# Mutating a helical minibinder against a DUF2383 domain

The starting design is a 64-residue minibinder whose two helices lie against a largely helical site on a DUF2383 domain-containing protein from Methylococcaceae. Every structure and binding outcome described here comes from computation, and none from experiment.

Target sequence: MRNFEQVKDVLDHGKALHDQIRNYYETLKQQADNSQIRLKMALDYLSRHEDEQKEMLERFEENARSAILDTWLQFAPSDHVEELLANAAPRPDMTVDEVVKMACAFDDALVTLYKEAAAEMDDPKARDVFNNLAEASEKEKQRIIRDTQQMLHEI

Starting binder sequence: MSEEKEEELLFALWYARIMIRRAARRARSSNSEKYKERYRSDIKFYASLYRAVLKLLKEMRAKQ

Predicted structure:
């Protein structure tokens, strides 16, 4: 049942998940036919989004106090992101709507992960870290929906 | 058919503009030189994409 021992370990896991999600989008982008410009643009946007989320976590770890990062917890993370990736066979004929739905599902799984981590924290400052990450992930999901709607409708 | 191609080129122009603005905003707000360099590279990439797509669009319209 034990997996993660410190706040830093959960943040490192989050960064690894963003890398896996980005690789999924890059794979789809490479498989998509060159005539599918809108699909390739949406996947490029989503891939960049994952890099920015990873940057946010890296910057947080670089700037955070070691007392927060070293805070102990007993946390067995949900496998929701990994399950989504395992069940998401890349297809070159995916639609923009399908990839946006997958992006929202990934962000929802991250929200759940961070809320579960927050629920396991006794220290209020460490708990706030995960609650803030969950809130940020929800806000980024809403931004993805808004931006991809603009990509579909801007003509 | 040429109408569909024009619509796709117009989307590509819009996308390149959005990504330039996004990268410029990130470059200004980042305090990490690693990420600043990445965002500056993105600006150059999307600017060249914008110019290439604009050239194609002008050439397509001139052939009418």

On the binder's first helix, F11, A12, W14 and Y15 cover a patch around the target's M41 and M151. Farther along, M19 meets the target's R48, and R22 and R26 pair with its E52. The second helix makes mostly polar contacts, with the target's D44, R48, D51, E55 and E58. Each variant is made from the best design so far and compared with it. Both chains have an R38, so its owner is always named.

## R26Q

The binder's R26, late in the first helix, forms a salt bridge with the target's E52. Changing it to glutamine keeps predicted affinity about the same, and the starting design is retained. The variant cannot be placed reliably on the target, so the suggestion that this charge is dispensable is tentative.

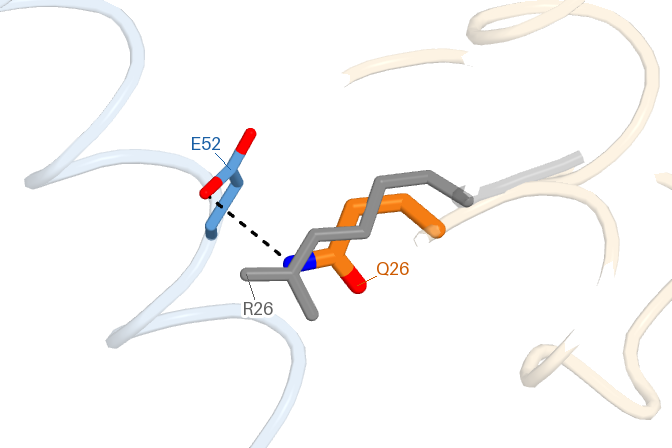
R26Q beside the target's E52, with the old side chain in gray, the new one in orange and target residues in blue. The close-ups each come from a single predicted structure, whose polar contacts are dashed; only those that persist from model to model count as bonds in the text.

## E8R

Early in the first helix, the binder's E8 only grazes the target's I37. With arginine here, predicted binding appears diminished, and the mutation is dropped. The binding geometry becomes uncertain, but a positive charge so near the target's R38 is a plausible cause.

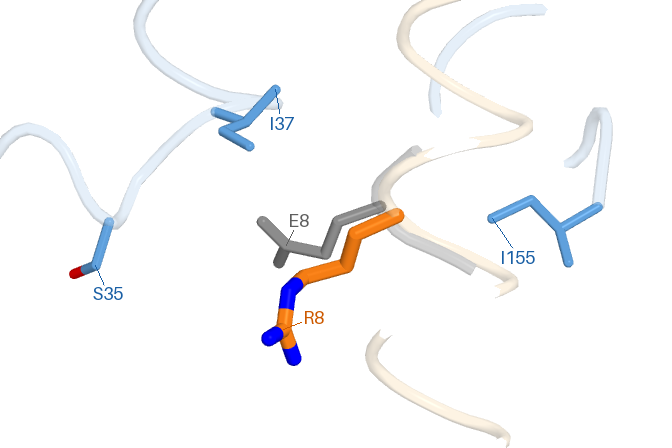
E8R laid onto the earlier design's pose, with the target's S35, I37 and I155.

## Y46L

The binder's Y46, on the second helix, hydrogen-bonds to the target's D44 and R48. If it becomes leucine, affinity is expected to decrease, so tyrosine stays. No dependable pose emerges. Leucine lacks both the hydroxyl and the flat ring that can lie against an arginine, and this variant cannot separate the two losses.

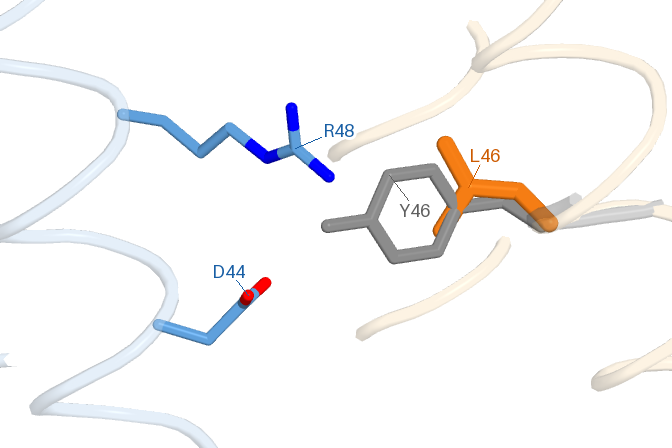
Y46L laid onto the earlier design's pose, with the target's D44 and R48.

## W14V

The binder's W14 rests on the target's Q150, M151 and E154 and hydrogen-bonds to the last. W14V is a large gain for predicted binding and becomes the best design so far.

Valine touches the same residues without the hydrogen bond. Elsewhere, the binder's I18 now meets the target's Y45 and D147, and its E7 pairs with the target's R38, although its S30 loses a hydrogen bond to the target's E55. The bulky indole may have been keeping the first helix from settling closely.

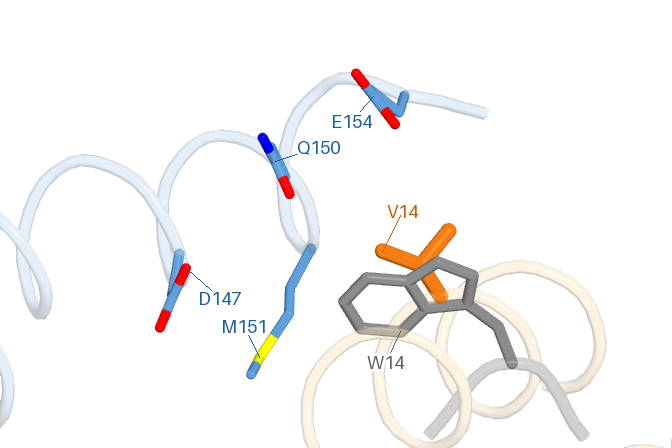
W14V with the target's D147, Q150, M151 and E154.

## E7L

The binder's E7 now forms a salt bridge with the target's R38. The modelled consequence of E7L is weakened binding, and it is not kept. Leucine reaches the target's I155 instead, and the binder's R22 loses a hydrogen bond to the target's Y45. In this background, a peripheral nonpolar contact apparently cannot make up for leaving the target's R38 short of an acidic partner.

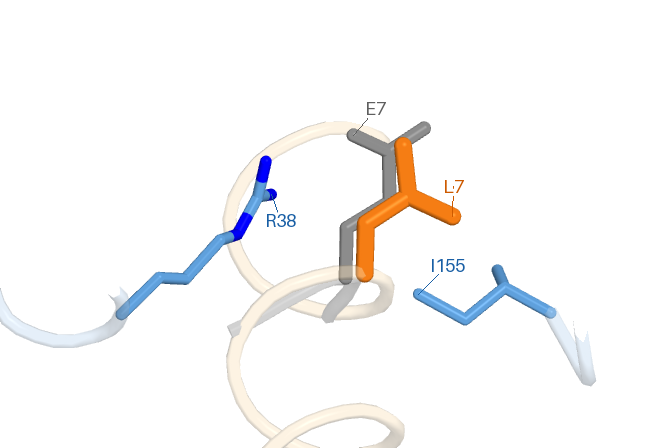
E7L with the target's R38 and I155.

## R38M

The binder's R38, on the second helix, sits near the like charge of the target's R48. Methionine here leaves predicted affinity essentially unchanged and is not adopted. It finds no lasting contact, and the binder's R17 loses a salt bridge to the target's E154. Any repulsion relieved seems to be small or offset.

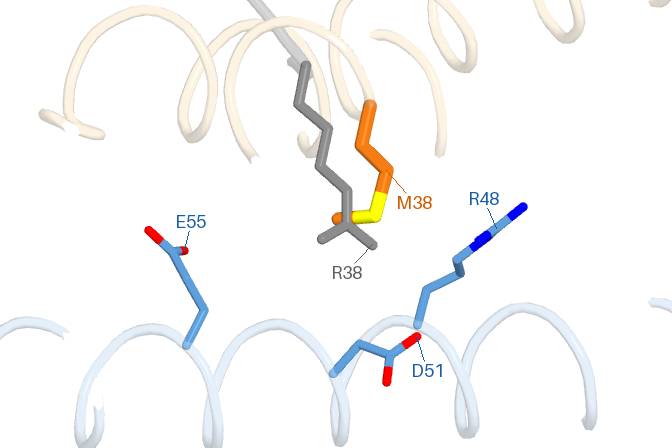
The binder's R38M with the target's R48, D51 and E55.

## M19Q

The binder's M19, midway along the first helix, lies against the target's Y45 and R48. In the presence of M19Q, computed binding appears greatly diminished, and methionine stays. The variant has no well-defined placement. Glutamine is similar in length but polar, so the likely cost is burying an amide where a nonpolar side chain had covered the tyrosine ring and the arginine's aliphatic stem.

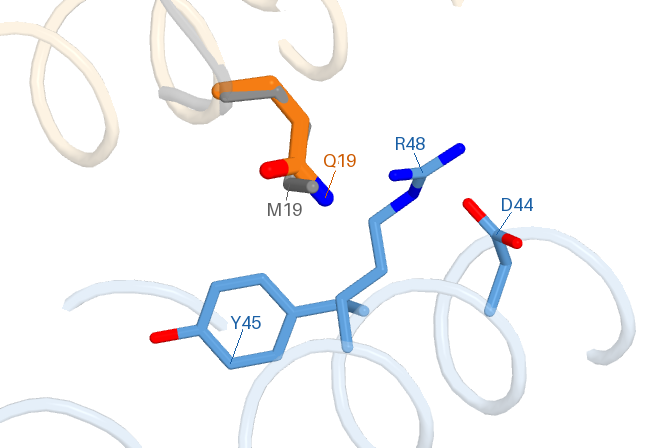
M19Q with the target's D44, Y45 and R48.

## F11G, R26N, Y39R and D42E

The binder's F11 nestles among the target's R38, M41, M151 and L152, and its R26 touches the target's E52 and M56. On the second helix, Y39 hydrogen-bonds to the target's E55 and D42 pairs with its R48. With all four mutations, predicted affinity falls steeply, and the set is discarded.

The complex is too uncertain to yield contacts. Glycine is a natural suspect, since it removes a large hydrophobic group and destabilizes helices, but no single mutation can be assigned the loss.

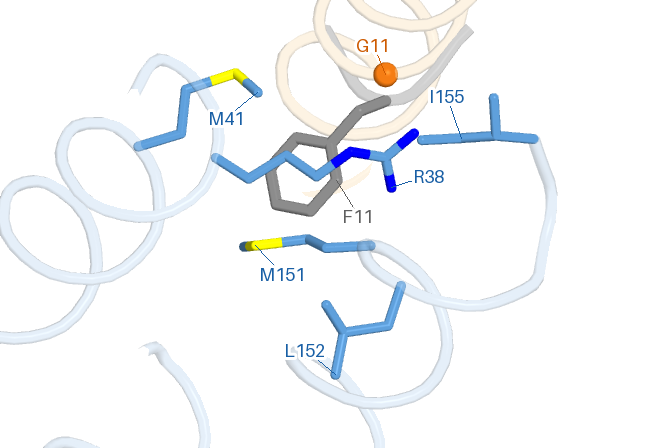
F11G with the target's R38, M41, M151, L152 and I155.

## E8D

The binder's E8 brushes the target's S35, I37 and R38. E8D is a gain for predicted binding and joins W14V in the best design so far.

Aspartate forms a salt bridge with the target's R38. The binder's S30 also regains its hydrogen bond to the target's E55, and the binder's R38 is no longer close to the target's R48. The shorter side chain probably positions the carboxylate better, and a preference for negative charge fits the E8R result.

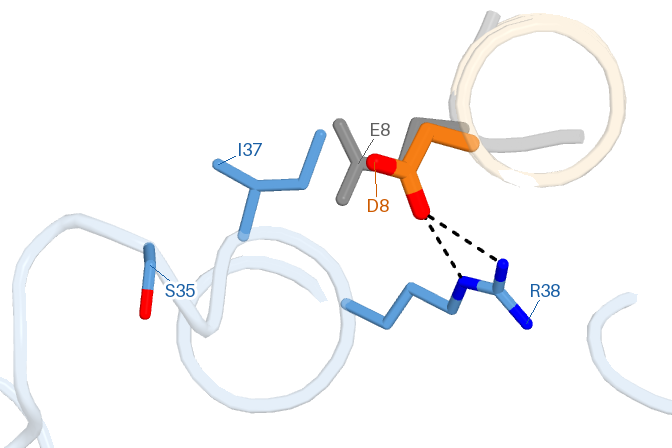
E8D with the target's S35, I37 and R38.

## E7K, R26Q, Y35R and Y46F

The binder's E7 pairs with the target's R38, and its R26 leans on the target's E52. Its Y35 touches the target's E55 and hydrogen-bonds to E58, while its Y46 hydrogen-bonds to the target's D44 and R48. The computed consequence of these four mutations is strengthened binding, and all are carried forward.

R35 forms salt bridges with the target's E58 and E62, and the binder's R38 gains one with the target's E55 as S30 lets go of it. K7 reaches the target's I155, Q26 stays against its E52, and F46 lies on its R48. Positive charge suits the acidic stretch, but the credit belongs to the group. D8 may now cover for E7 at the target's R38, and F46 hints that the ring was what Y46L lacked.

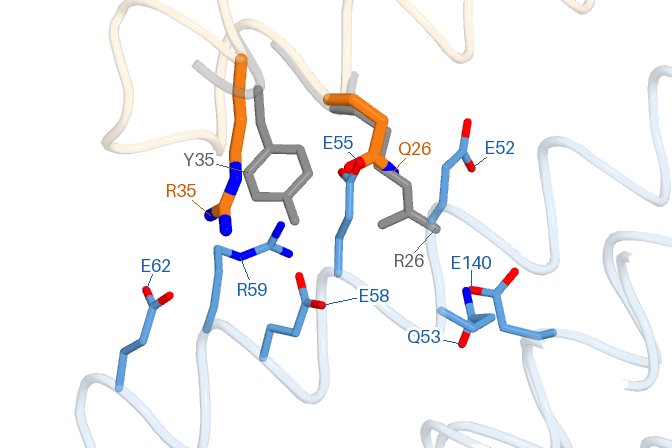
R26Q and Y35R with nearby target residues, including E52, E55, E58 and E62.

## Q26M

The binder's Q26 rests against the target's E52. Methionine keeps modelled affinity roughly level and is not taken up. It makes the same contact, while the binder's S29 gains hydrogen bonds to the target's R59 and its R35 pairs with the target's E55. These additions bring no evident benefit, and position 26 seems to accept polar and nonpolar side chains alike.

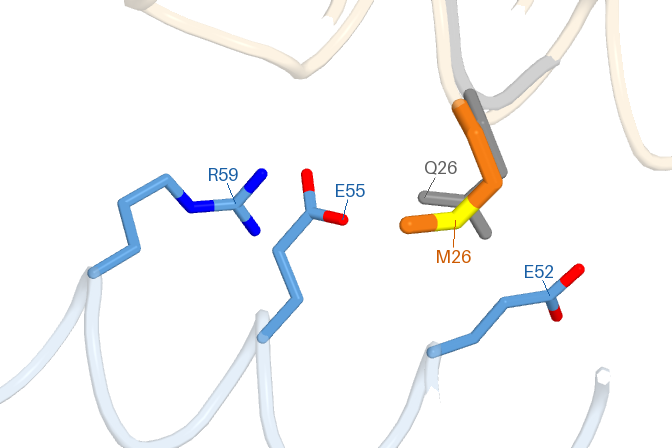
Q26M with the target's E52, E55 and R59.

## Y15F

The binder's Y15 sits against the target's M41, D44 and M151 and hydrogen-bonds to D44. With phenylalanine, predicted binding appears unaffected, and tyrosine is retained. The ring keeps those neighbors and adds the target's Y45, while the hydrogen bond and the binder's R17 salt bridge disappear. The ring probably matters more than its hydroxyl.

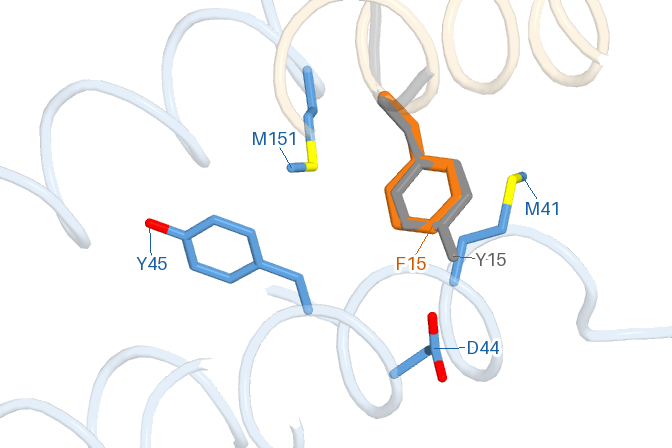
Y15F with the target's M41, D44, Y45 and M151.

## R38Y

The binder's R38 now pairs with the target's E55. If it becomes tyrosine, affinity is expected to stay put, and the best design so far stands. Tyrosine only skims the target's R48, but the binder's R35 takes over the pairing with E55, which may explain the tolerance.

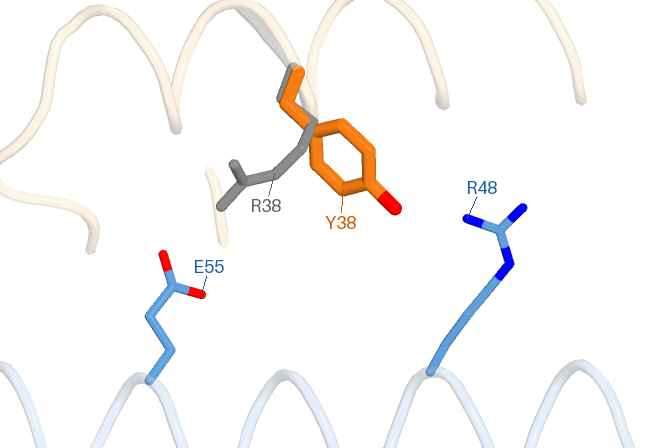
The binder's R38Y with the target's R48 and E55.

## A12W

The binder's A12 faces the target's M41. A12W is a large loss for predicted binding and is rejected. Tryptophan touches both I37 and M41 of the target, and the salt bridge to the target's E55 passes from the binder's R38 to its R35. The added contact does not explain the loss; most likely the indole is too large for this close approach.

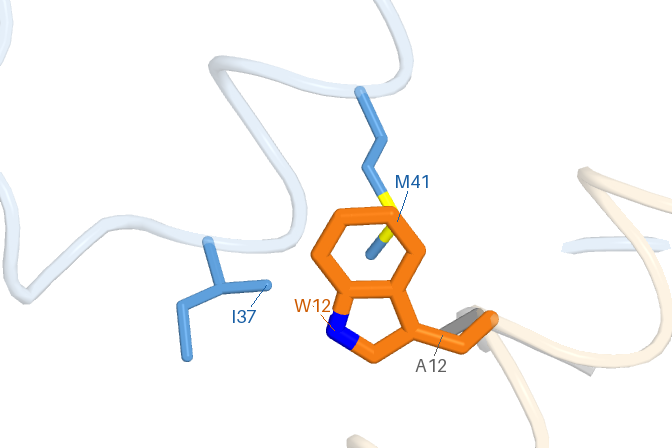
A12W with the target's I37 and M41.

## L10K

The binder's L10 touches I155, the target's last residue. The predicted consequence of L10K is preserved binding, and leucine stays. Lysine lies against the target's E154 instead, while the binder's R17 loses its salt bridge there. Contacts with this terminal loop seem interchangeable.

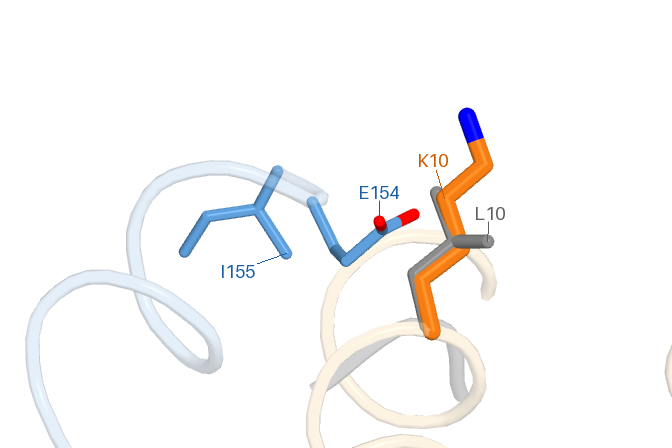
L10K with the target's E154 and I155.

## I20V

The binder's I20, on the first helix, has no persistent contact with the target. Valine leaves computed affinity about where it was and is not adopted. It too stays clear of the target, while the binder's V14 gains contact with the target's E154 and its L10 leaves I155. A conservative change off the interface plausibly matters little.

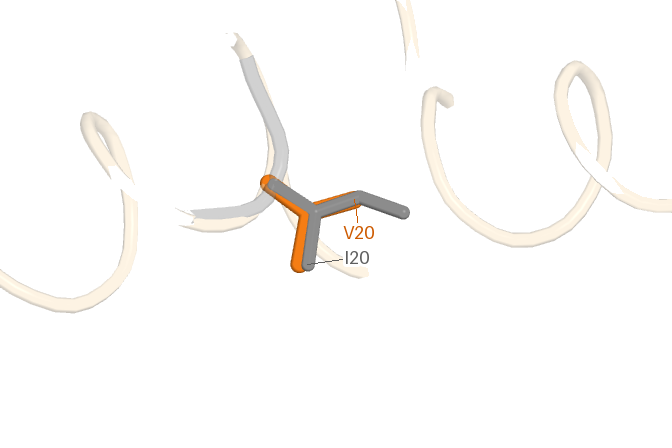
I20V, with no target residue close enough to be drawn.

## L10P, F11W, Y15W and R38N

The binder's L10 touches the target's I155, its F11 and Y15 cover the patch around the target's M41 and M151, and its R38 pairs with the target's E55. With these four mutations, predicted binding appears severely diminished, and none is kept.

P10 and N38 make no lasting contacts. Both tryptophans still reach the methionines, but W11 misses the target's L152 and W15 loses its D44. The binder's E4 and R17 lose salt bridges, although its S30 and R35 engage the target's E55. Proline may distort the helix and the larger rings may crowd the patch, but these effects cannot be separated.

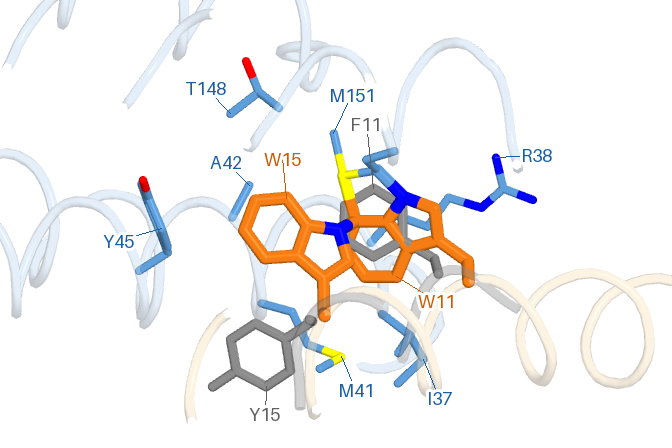
F11W and Y15W with nearby target residues, including R38, M41, Y45 and M151.

## V14M

The binder's V14 contacts the target's Q150 and M151. With methionine, predicted affinity holds steady, so valine remains. Methionine meets the same residues, while the binder's L10 shifts from the target's I155 to H153 and its R17 loses its salt bridge. A flexible side chain evidently fits where the bulky, rigid tryptophan seemed to interfere.

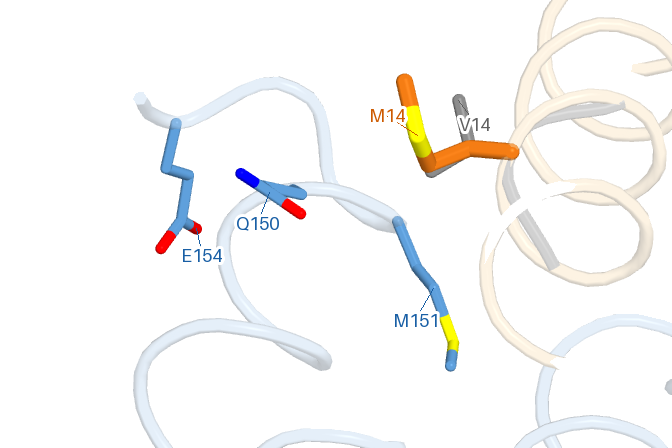
V14M with the target's Q150, M151 and E154.

## F11M, R17L, R22E and R38H

The binder's F11 occupies the methionine patch, and its R17 and R38 pair with the target's E154 and E55, respectively. Its R22 hydrogen-bonds to the target's Y45 and H49 and forms salt bridges with E52 and D147, despite the target's R143 nearby. Together, these mutations are a heavy loss for predicted binding and are discarded.

No trustworthy pose results. R22E would put a negative charge between acidic residues, and F11M removes an aromatic ring. Either could be costly, but neither is tested alone.

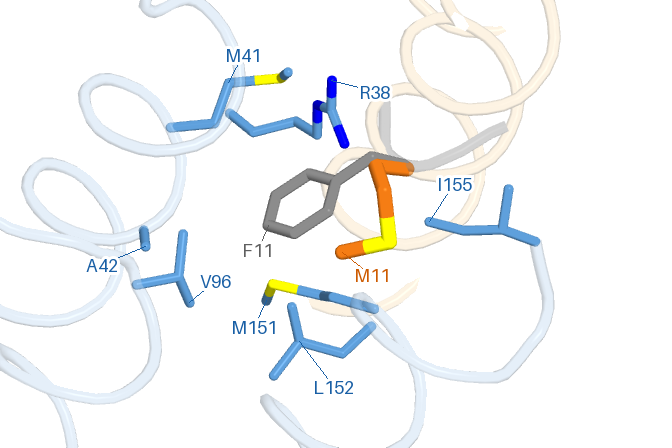
F11M laid onto the earlier design's pose, with nearby target residues including R38, M41, M151 and L152.

## The resulting design

The best design overall carries E7K, E8D, W14V, R26Q, Y35R and Y46F. Its interface is modelled with confidence, and it is predicted to bind far better than the starting design.

Final binder sequence: MSEEKEKDLLFALVYARIMIRRAARQARSSNSEKRKERYRSDIKFFASLYRAVLKLLKEMRAKQ

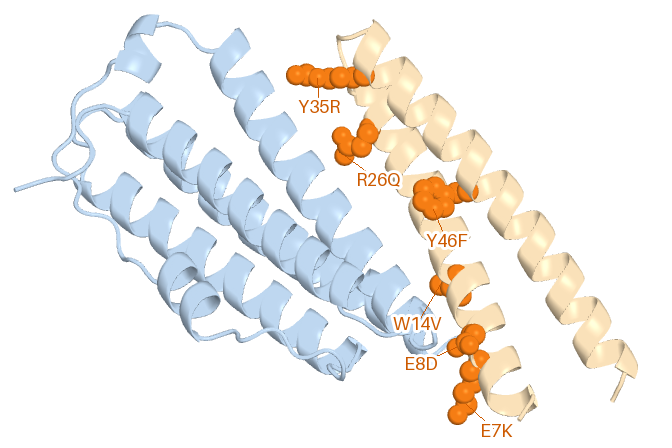
The whole final complex, with the target in pale blue, the binder in pale orange and side chains that differ from the start as orange spheres.

## What the target asks of a binder

The predictions favor a first helix that fits closely over the target's M41, M151 and Y45. On the binder, this means a small residue at 12, valine or methionine at 14, a tyrosine or phenylalanine ring at 15, and nonpolar I18 and M19. F11 also appears central, although it is only ever changed alongside other residues.

Around this core, the predictions favor complementary charges. The target's R38 suits an acidic partner, especially aspartate at binder position 8, and its R48 is met by the binder's D42 and an aromatic ring at 46. The binder's R22 faces the target's E52 and D147, and its R35 faces E58 and E62, though neither arginine's contribution is isolated. Binder positions 10, 20, 26 and 38 tolerate the single mutations tried.

The predictions argue against tryptophan at binder positions 12 and 14, a polar amide at 19, arginine at 8, leucine at 46, and removing the acid at 7 before position 8 can pair with the target's R38. They favor a snug fit over sheer side-chain size.